Scientist: A phenylalanine sits in a loop of our target, a DUF6197 family protein from Streptomyces, and I want to know what suits the surface around it. The binder is an 84-residue minibinder.

The target sequence is: MADIDIPAVLDQAAAHIDRVGWHQGSLYDPTQSDKAVIDCPVCAMGAINVALHGTPLFPNVQGEASTLEIVAVIENFLDLPGEGEDLPGWNDEPGRTQAGVTDALRDTADSLRYVGHEPAAAGDGGAA

The starting design is: SALELFLEILDKYVKGEITREEIYEKAGAYFSSLEDVSQFIYNLHYGKGFYKKERKKEGGITVSEAIERLMEENEDMKNFFENN

Here is the predicted structure of the unmutated complex.
């Protein structure tokens, strides 16, 4: 299997939330009965599913596993395992906001790109 | 009923009698759509914000109510959710 471009998936997930809206409590907002599933507001995990699978849903056990790979990255960026929390729980906390979620997704992507673009530490700071 | 079959599948999964792949297949046999299967899997493994069908009461309990009752009545299930 080719490696997943994790920063790209995270950015795509954030962009999807920007486009359709953010949801708490499930993968997507099921009360939007006049919309196709892809157009309904999504939680953070649902957005990652869209970026990977083209749908907020889990297509099968292998698709779920791919989603979990991405989820683990952002969970670690947010320090969730130390608190006994997971991404869905974090997404659903009272007071969470759409901007907070999309910022977290994008900040995680940026953090990965910074490390991946860090040339040999010696010295360079990258390009400008 | 659909609820009874759902709880039977879930109980077998928690006891290790069926695999995660089998739970996708068996849930698909009992739920009417991939939507319901995915929301079931989501609430089984990830959050406590179980999928709520904000529909009129039609003479049954919601999947959330079923899960809550199952956790109250089945120690293996409660331990599974608390440890996963």
């Amino acid at each position: 299997m080719a490696d997943i471009d994790i920063p790209a998936v995270l950015d795509q997930a954030a962009a999807h939330i920007d486009r359709v809206g953010w949801h708490q409590g499930s993968l997507y907002d099921p009360t939007q009965s006049d919309k196709a599933v892809i157009d309904c507001p999504v939680c953070a995990m649902g957005a990652i599913n869209v970026a990977l699978h083209g749908t907020p849903l889990f297509p099968n056990v292998q698709g779920e596993a791919s989603t979990l790979e991405i989820v683990a990255v952002i969970e670690n960026f947010l320090d969730l395992p130390g608190e006994g929390e997971d991404l869905p729980g974090w997404n659903d906390e009272p007071g969470r906001t759409q901007a907070g979620v999309t910022d977290a997704l994008r900040d995680t992507a940026d953090s990965l790109r910074y490390v991946g673009h860090e040339p040999a530490a010696a010295g360079d700071g990258g390009a400008a | 009923s659909a609820l009874e079959l759902f709880l039977e599948i879930l109980d077998k999964y928690v006891k290790g009698e069926i695999t995660r792949e089998e739970i996708y297949e068996k849930a698909g046999a009992y739920f009417s759509s991939l939507e319901d299967v995915s929301q079931f899997i989501y609430n089984l493994h990830y959050g406590k914000g179980f999928y709520k069908k904000e529909r009129k009461k039609e003479g049954g309990i919601t999947v959330s109510e079923a899960i809550e009752r199952l956790m109250e009545e089945n120690e293996d299930m409660k331990n599974f959710f608390e440890n996963n």

Colleague: Every structure and effect we discuss rests on a computed model of the interface, with nothing measured. The starting design has no reliable placement on the target. It is our first reference, the design against which a variant is judged. All mutations are in the binder.

Scientist: Is predicted binding stronger or weaker for the Y24R/E54D variant?

Colleague: Weaker. Position 24, in the binder's second helix, trades an aromatic ring for a positive charge, and the acid at 54, in the third helix, gets shorter. Neither design settles into a dependable pose, so contacts cannot explain the difference.

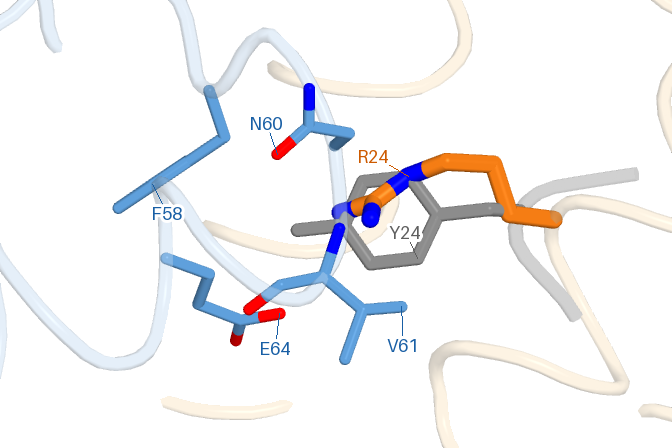
Y24R is shown near target F58, N60, V61 and E64, with the old side chain gray, the new one orange and target residues blue. Dashes in these pictures mark polar contacts in a single prediction; only those that persist from model to model count as bonds in the text.

Scientist: Which direction does modelled binding move with Y24S/G49S?

Colleague: Sharply upward, and this becomes the reference. The binder now has a defined pose, in which S24 only grazes target V61, while S49, in the third helix, rests against target D86 and hydrogen-bonds to it. Serine offers that acid a hydroxyl that glycine lacks, but the mutations arrive together, so neither gets sole credit.

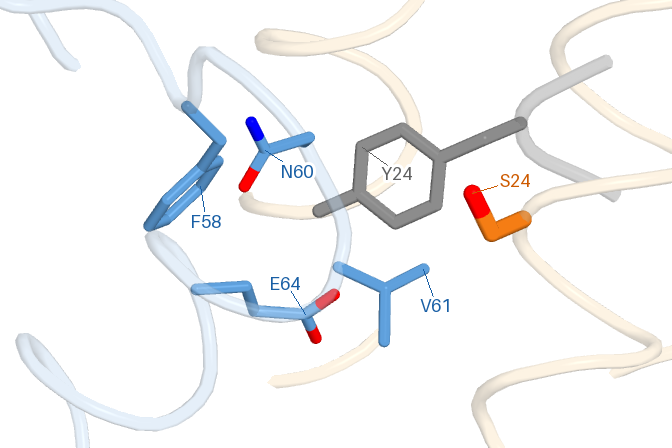
Y24S is shown with target F58, N60, V61 and E64.

Scientist: Is K53T predicted to be harmful or helpful?

Colleague: Very harmful, apparently. K53, in the binder's third helix, forms a salt bridge with target E85, and with threonine the binder has no reliable placement. Threonine is uncharged and branches close to the backbone, which helices tend to dislike, so either property might contribute. The lysine stays.

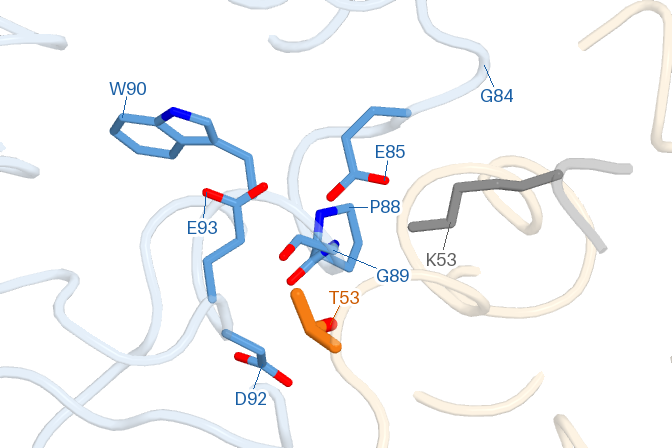
K53T is overlaid on the earlier pose, near target G84, E85 and E93.

Scientist: How does predicted affinity change with R20Q/Q39Y/N74L?

Colleague: It falls steeply. In the reference, binder R20 in the second helix lies against target A65 and L68. Binder Q39, in the third helix, touches target S26 and hydrogen-bonds to the backbone of L27, while binder N74, in a loop, bonds to the backbone of target G25. The variant has no dependable pose. Amides suit exposed backbone, so losing them may matter, though the three effects cannot be separated.

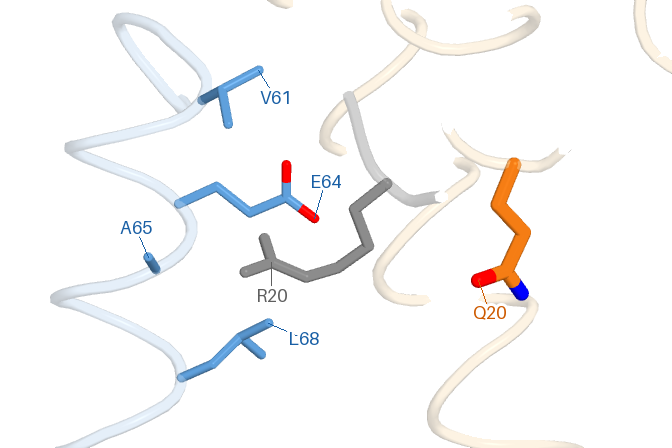
R20Q is overlaid on the earlier pose, with target V61, E64, A65 and L68.

Scientist: Should I expect H45I/S49G to boost binding?

Colleague: No, expect a large decline. H45, in the binder's third helix, hydrogen-bonds to target E64 and leans on L68, and binder S49 bonds to target D86. Neither isoleucine nor glycine can offer a side-chain hydrogen bond, and the pose becomes uncertain. Removing partners for both acids is a plausible cause, but we cannot blame either mutation alone.

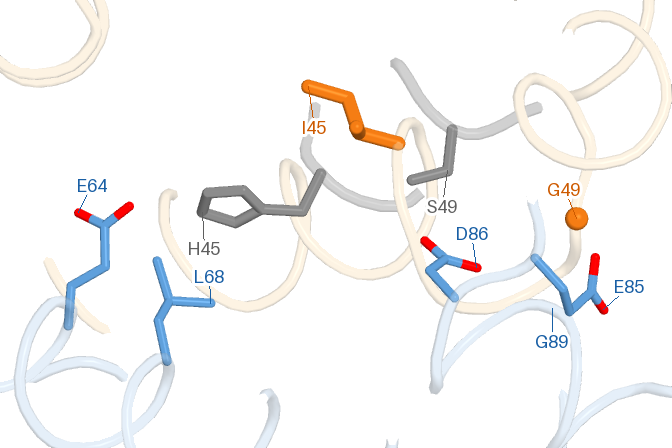
H45I/S49G is overlaid on the earlier pose, with target E64, L68 and D86.

Scientist: Does Y46R make the modelled association less stable?

Colleague: No, it is predicted to become more stable, and R46 joins the reference. Tyrosine at this third-helix position lies against target P88, G89 and D92, hydrogen-bonding to the aspartate. Arginine still covers P88 and G89 and makes a salt bridge with D92. A long, positive side chain probably suits this acidic patch because it adds charge pairing while preserving packing.

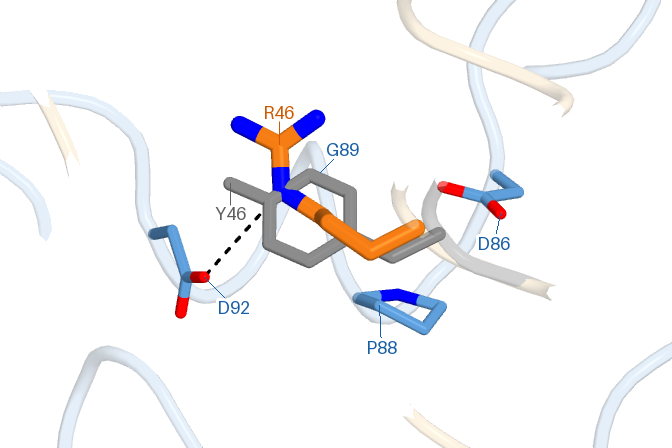
Y46R is shown with target D86, P88, G89 and D92.

Scientist: Pick the word for the E35Q/I41V/Y42M variant's predicted binding: stronger or weaker?

Colleague: Weaker, by a wide margin. All three lie in the binder's third helix. Position 35 moves from target L57 to Y28, and V41 keeps target F58 while adding E64. Binder Y42 nestles among target S26, L27, C43, M45 and P88, whereas methionine misses S26 and C43. Elsewhere, binder H45 switches its hydrogen bond from target E64 to E75, and binder S49 loses its bond to D86. The helix seems to shift, perhaps partly for want of the ring.

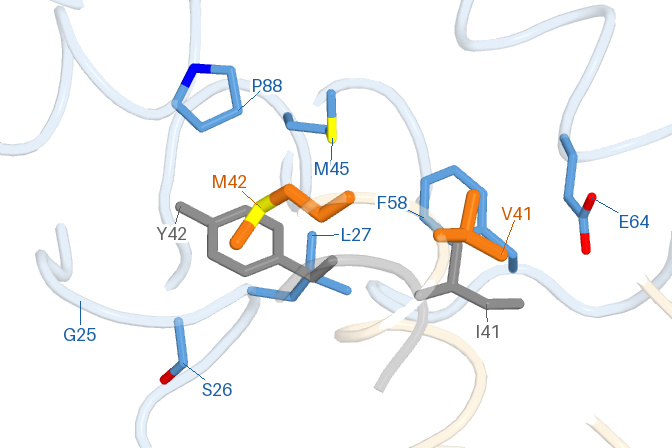
I41V/Y42M is shown with target S26, L27, M45, F58, E64 and P88.

Scientist: Which way does computed binding go with E21D/L34Y/Y42R?

Colleague: Far downward. Shortening binder E21, in the second helix, leaves little contact with target V61. Binder Y34, in the third, keeps target L57 and adds packing and backbone hydrogen bonds at F58 and P59. Binder R42 gains a bond to the backbone of target G25 and a salt bridge with D92, but loses M45. The new bonds do not explain the decline. One possibility is that a charge is costly in the partly hydrophobic pocket that tyrosine fills.

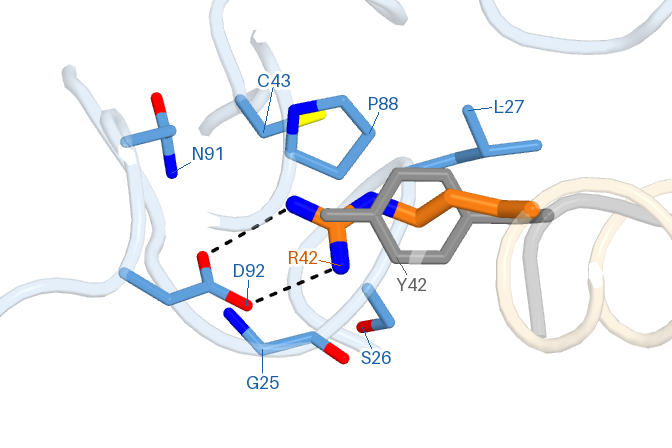
Y42R is shown with target G25, S26, L27, C43, P88 and D92.

Scientist: Does E35P/D76I help or harm in the prediction?

Colleague: It harms, apparently. Binder P35 touches target L57 as the glutamate does. D76, in the binder's fifth helix, hydrogen-bonds to target H23 and S26 and sits against G25, S26 and P30. Isoleucine keeps that packing without the bonds, and binder Y42 loses touch with target C43. The cost could come from those losses or from proline constraining the third helix.

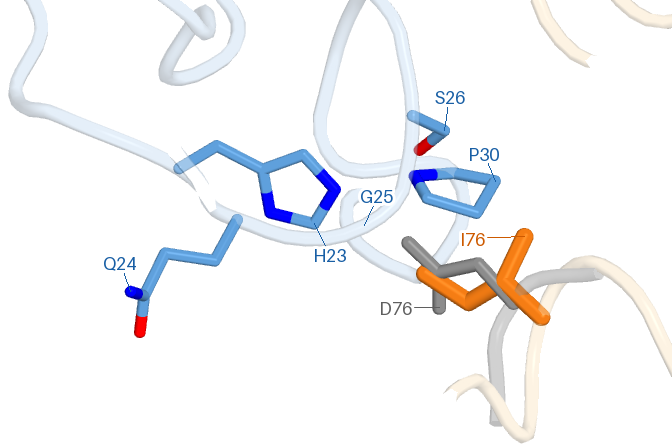
D76I is shown with target H23, G25, S26 and P30.

Scientist: Describe what D76K does to predicted affinity.

Colleague: It drops a long way. Lysine bonds to the backbone of target Q24 and still touches G25, but gives up H23, S26 and P30. The disturbance spreads: binder N74 loses target G25, and binder R46 moves its salt bridge from target D92 to D86. A long, positive side chain seems to fit this loop poorly, even though the target is acidic overall.

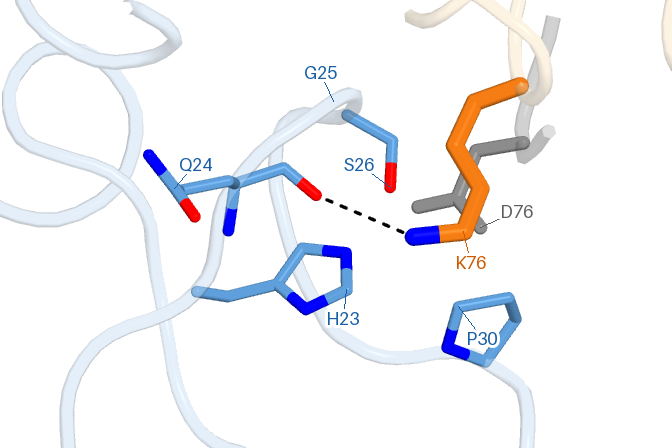
D76K is shown with target H23, Q24, G25, S26 and P30.

Scientist: Is a boost in binding expected from K53R?

Colleague: No, expect essentially no change. Both side chains rest on target G84 and form a salt bridge with E85, so arginine appears to do the same job as lysine. The reference keeps K53.

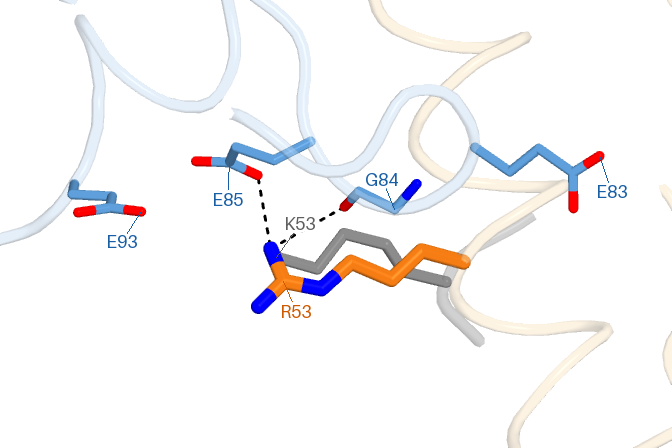
K53R is shown with target E83, G84, E85 and E93.

Scientist: Does K53N destabilize the predicted complex?

Colleague: No, modelled stability is about the same. Asparagine loses the salt bridge with target E85 and hardly reaches G84, so that bridge looks dispensable here. Lost charge alone is therefore a doubtful explanation for K53T. Threonine's shape may be responsible, or binder R46, absent from that variant, may make the interface more tolerant. The reference is unchanged.

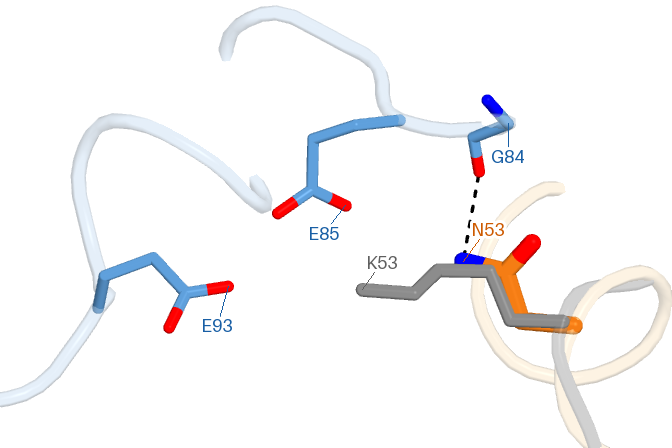
K53N is shown with target G84, E85 and E93.

Scientist: For D76Y, is modelled binding stronger or weaker?

Colleague: Neither; it is about equal, and D76 stays. Tyrosine gives up the hydrogen bonds to target H23 and S26 but lies against H23, G25 and P30. Ring packing may compensate for those bonds, which would fit the poorer variants carrying isoleucine or lysine, neither of which contacts H23.

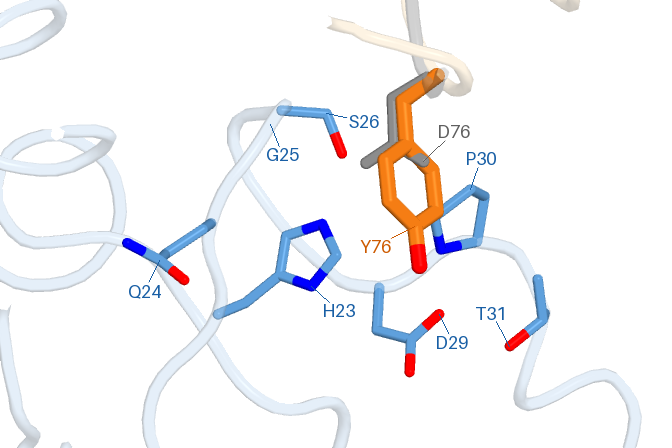
D76Y is shown with target H23, G25, S26 and P30.

Scientist: Where does predicted binding head with S24Y/N43Y/S49G?

Colleague: Upward, and all three mutations enter the reference. The restored binder Y24 spreads over target N60, V61 and E64 and hydrogen-bonds to E64, where serine only brushes V61. In the third helix, binder N43 has no consistent contact, while Y43 reaches target S26 and bonds to the backbone of G25. Binder G49 forfeits the bond to target D86, so that bond is not essential here. The tyrosines plausibly outweigh its loss, though neither is tested alone.

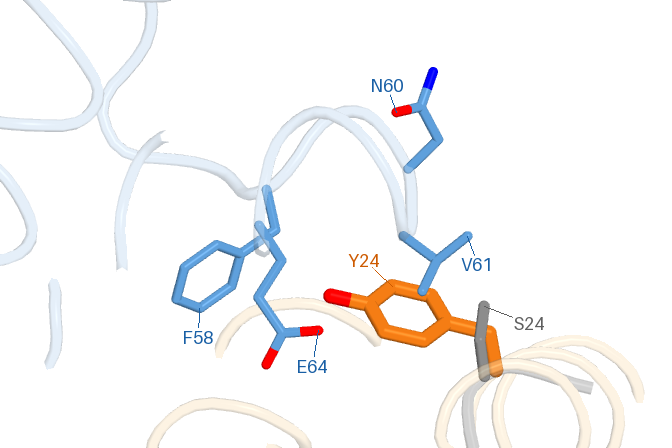
S24Y is shown with target F58, N60, V61 and E64.

Scientist: Is Y24G/R46L harmful or helpful to computed binding?

Colleague: Neither, apparently. Glycine loses the tyrosine's contacts with target N60, V61 and E64. Leucine keeps target P88 but loses G89 and the salt bridge with D92, while binder R20 picks up target L68. The contacts do not explain why so much can go at no evident cost. The reference retains Y24 and R46.

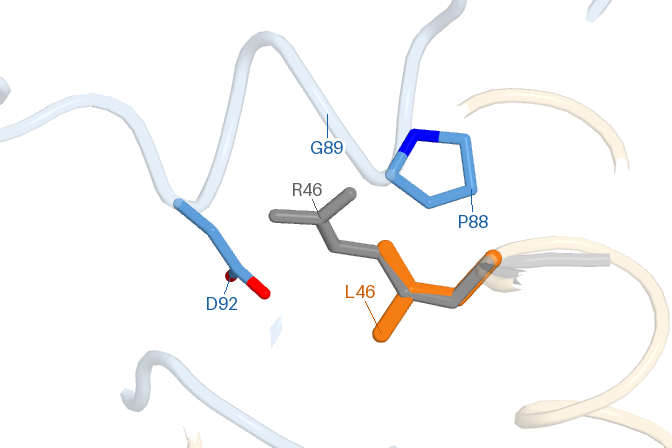
R46L is shown with target P88, G89 and D92.

Scientist: What happens to predicted affinity with R20N/Q39L/D76N?

Colleague: It holds steady, so the reference stands. Binder position 20 exchanges a salt bridge with target E64 for a glancing touch on V61. Binder L39 stays against target Y28 without the bond to the L27 backbone. Binder N76 keeps its packing and the bond to target H23 but loses the one to S26, and binder Y43 moves its bond from target G25 to S26. This suggests that position 76 can do without a negative charge.

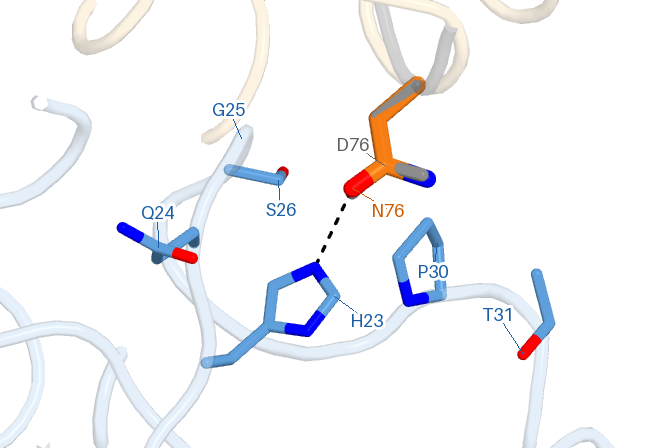
D76N is shown with target H23, G25, S26 and P30.

Scientist: Should I expect better binding from E35M/R46Y/K53R?

Colleague: No, expect a severe decline. In the reference, binder E35 touches target L57, and binder R46 and K53 pair with target D92 and E85. The variant cannot be placed reliably. Undoing the favorable Y46R may contribute, but an earlier reference holds a pose with Y46, K53R alone is neutral, and E35M is never isolated. The size of the drop remains unexplained.

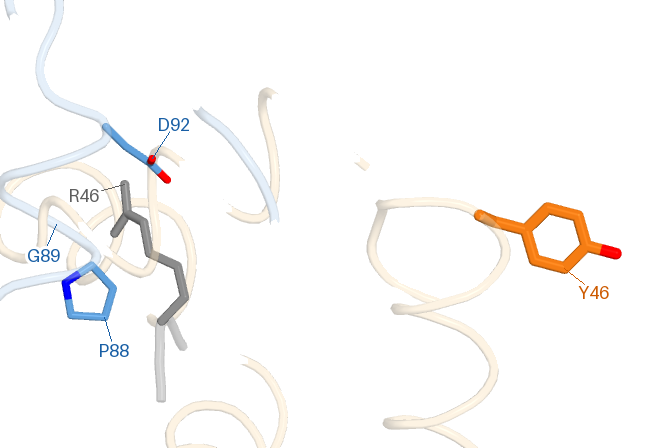
R46Y is overlaid on the earlier pose, with target P88, G89 and D92.

Scientist: Which design comes out best overall?

Colleague: The reference that emerges from S24Y/N43Y/S49G. Its predicted binding is far better than the start's, and its interface is modelled with confidence. Since positions 24 and 49 return to their original residues, it differs from the start only by N43Y/Y46R.

Its sequence is: SALELFLEILDKYVKGEITREEIYEKAGAYFSSLEDVSQFIYYLHRGKGFYKKERKKEGGITVSEAIERLMEENEDMKNFFENN

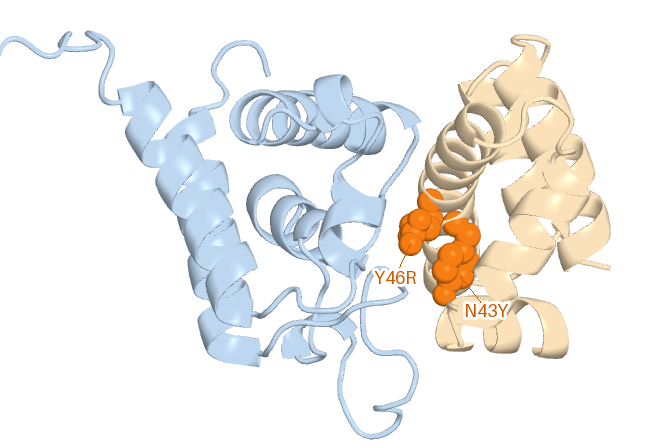
The whole final complex is shown with the target pale blue, the binder pale orange and the side chains changed by N43Y/Y46R as orange spheres.

Scientist: So what does this target want from a binder?

Colleague: The predictions favor an interface carried by the binder's third helix. Binder L34, E35, S38 and I41 cover target L57 and F58, the loop phenylalanine. Aromatic binder Y42 fills the pocket around target L27, M45 and P88, and binder Y43 offers a hydrogen bond to the backbone of target G25. Facing the target's acids, the favored side chains are a hydrogen-bonding histidine at 45, toward E64, and arginine at 46, toward D92. That arginine is the only gain traced to a single mutation, although leucine is tolerated alongside Y24G.

Beyond that helix, the predictions favor keeping binder N74 against the target backbone and giving position 76 a side chain that engages target H23, such as aspartate, asparagine or tyrosine. Binder positions 20, 24, 39 and 53 add contacts that some variants can spare. The clearest things to avoid are lysine at 76 and threonine at 53. Replacing binder Y42, H45 or E35 also looks risky, though that evidence comes only from combined mutations.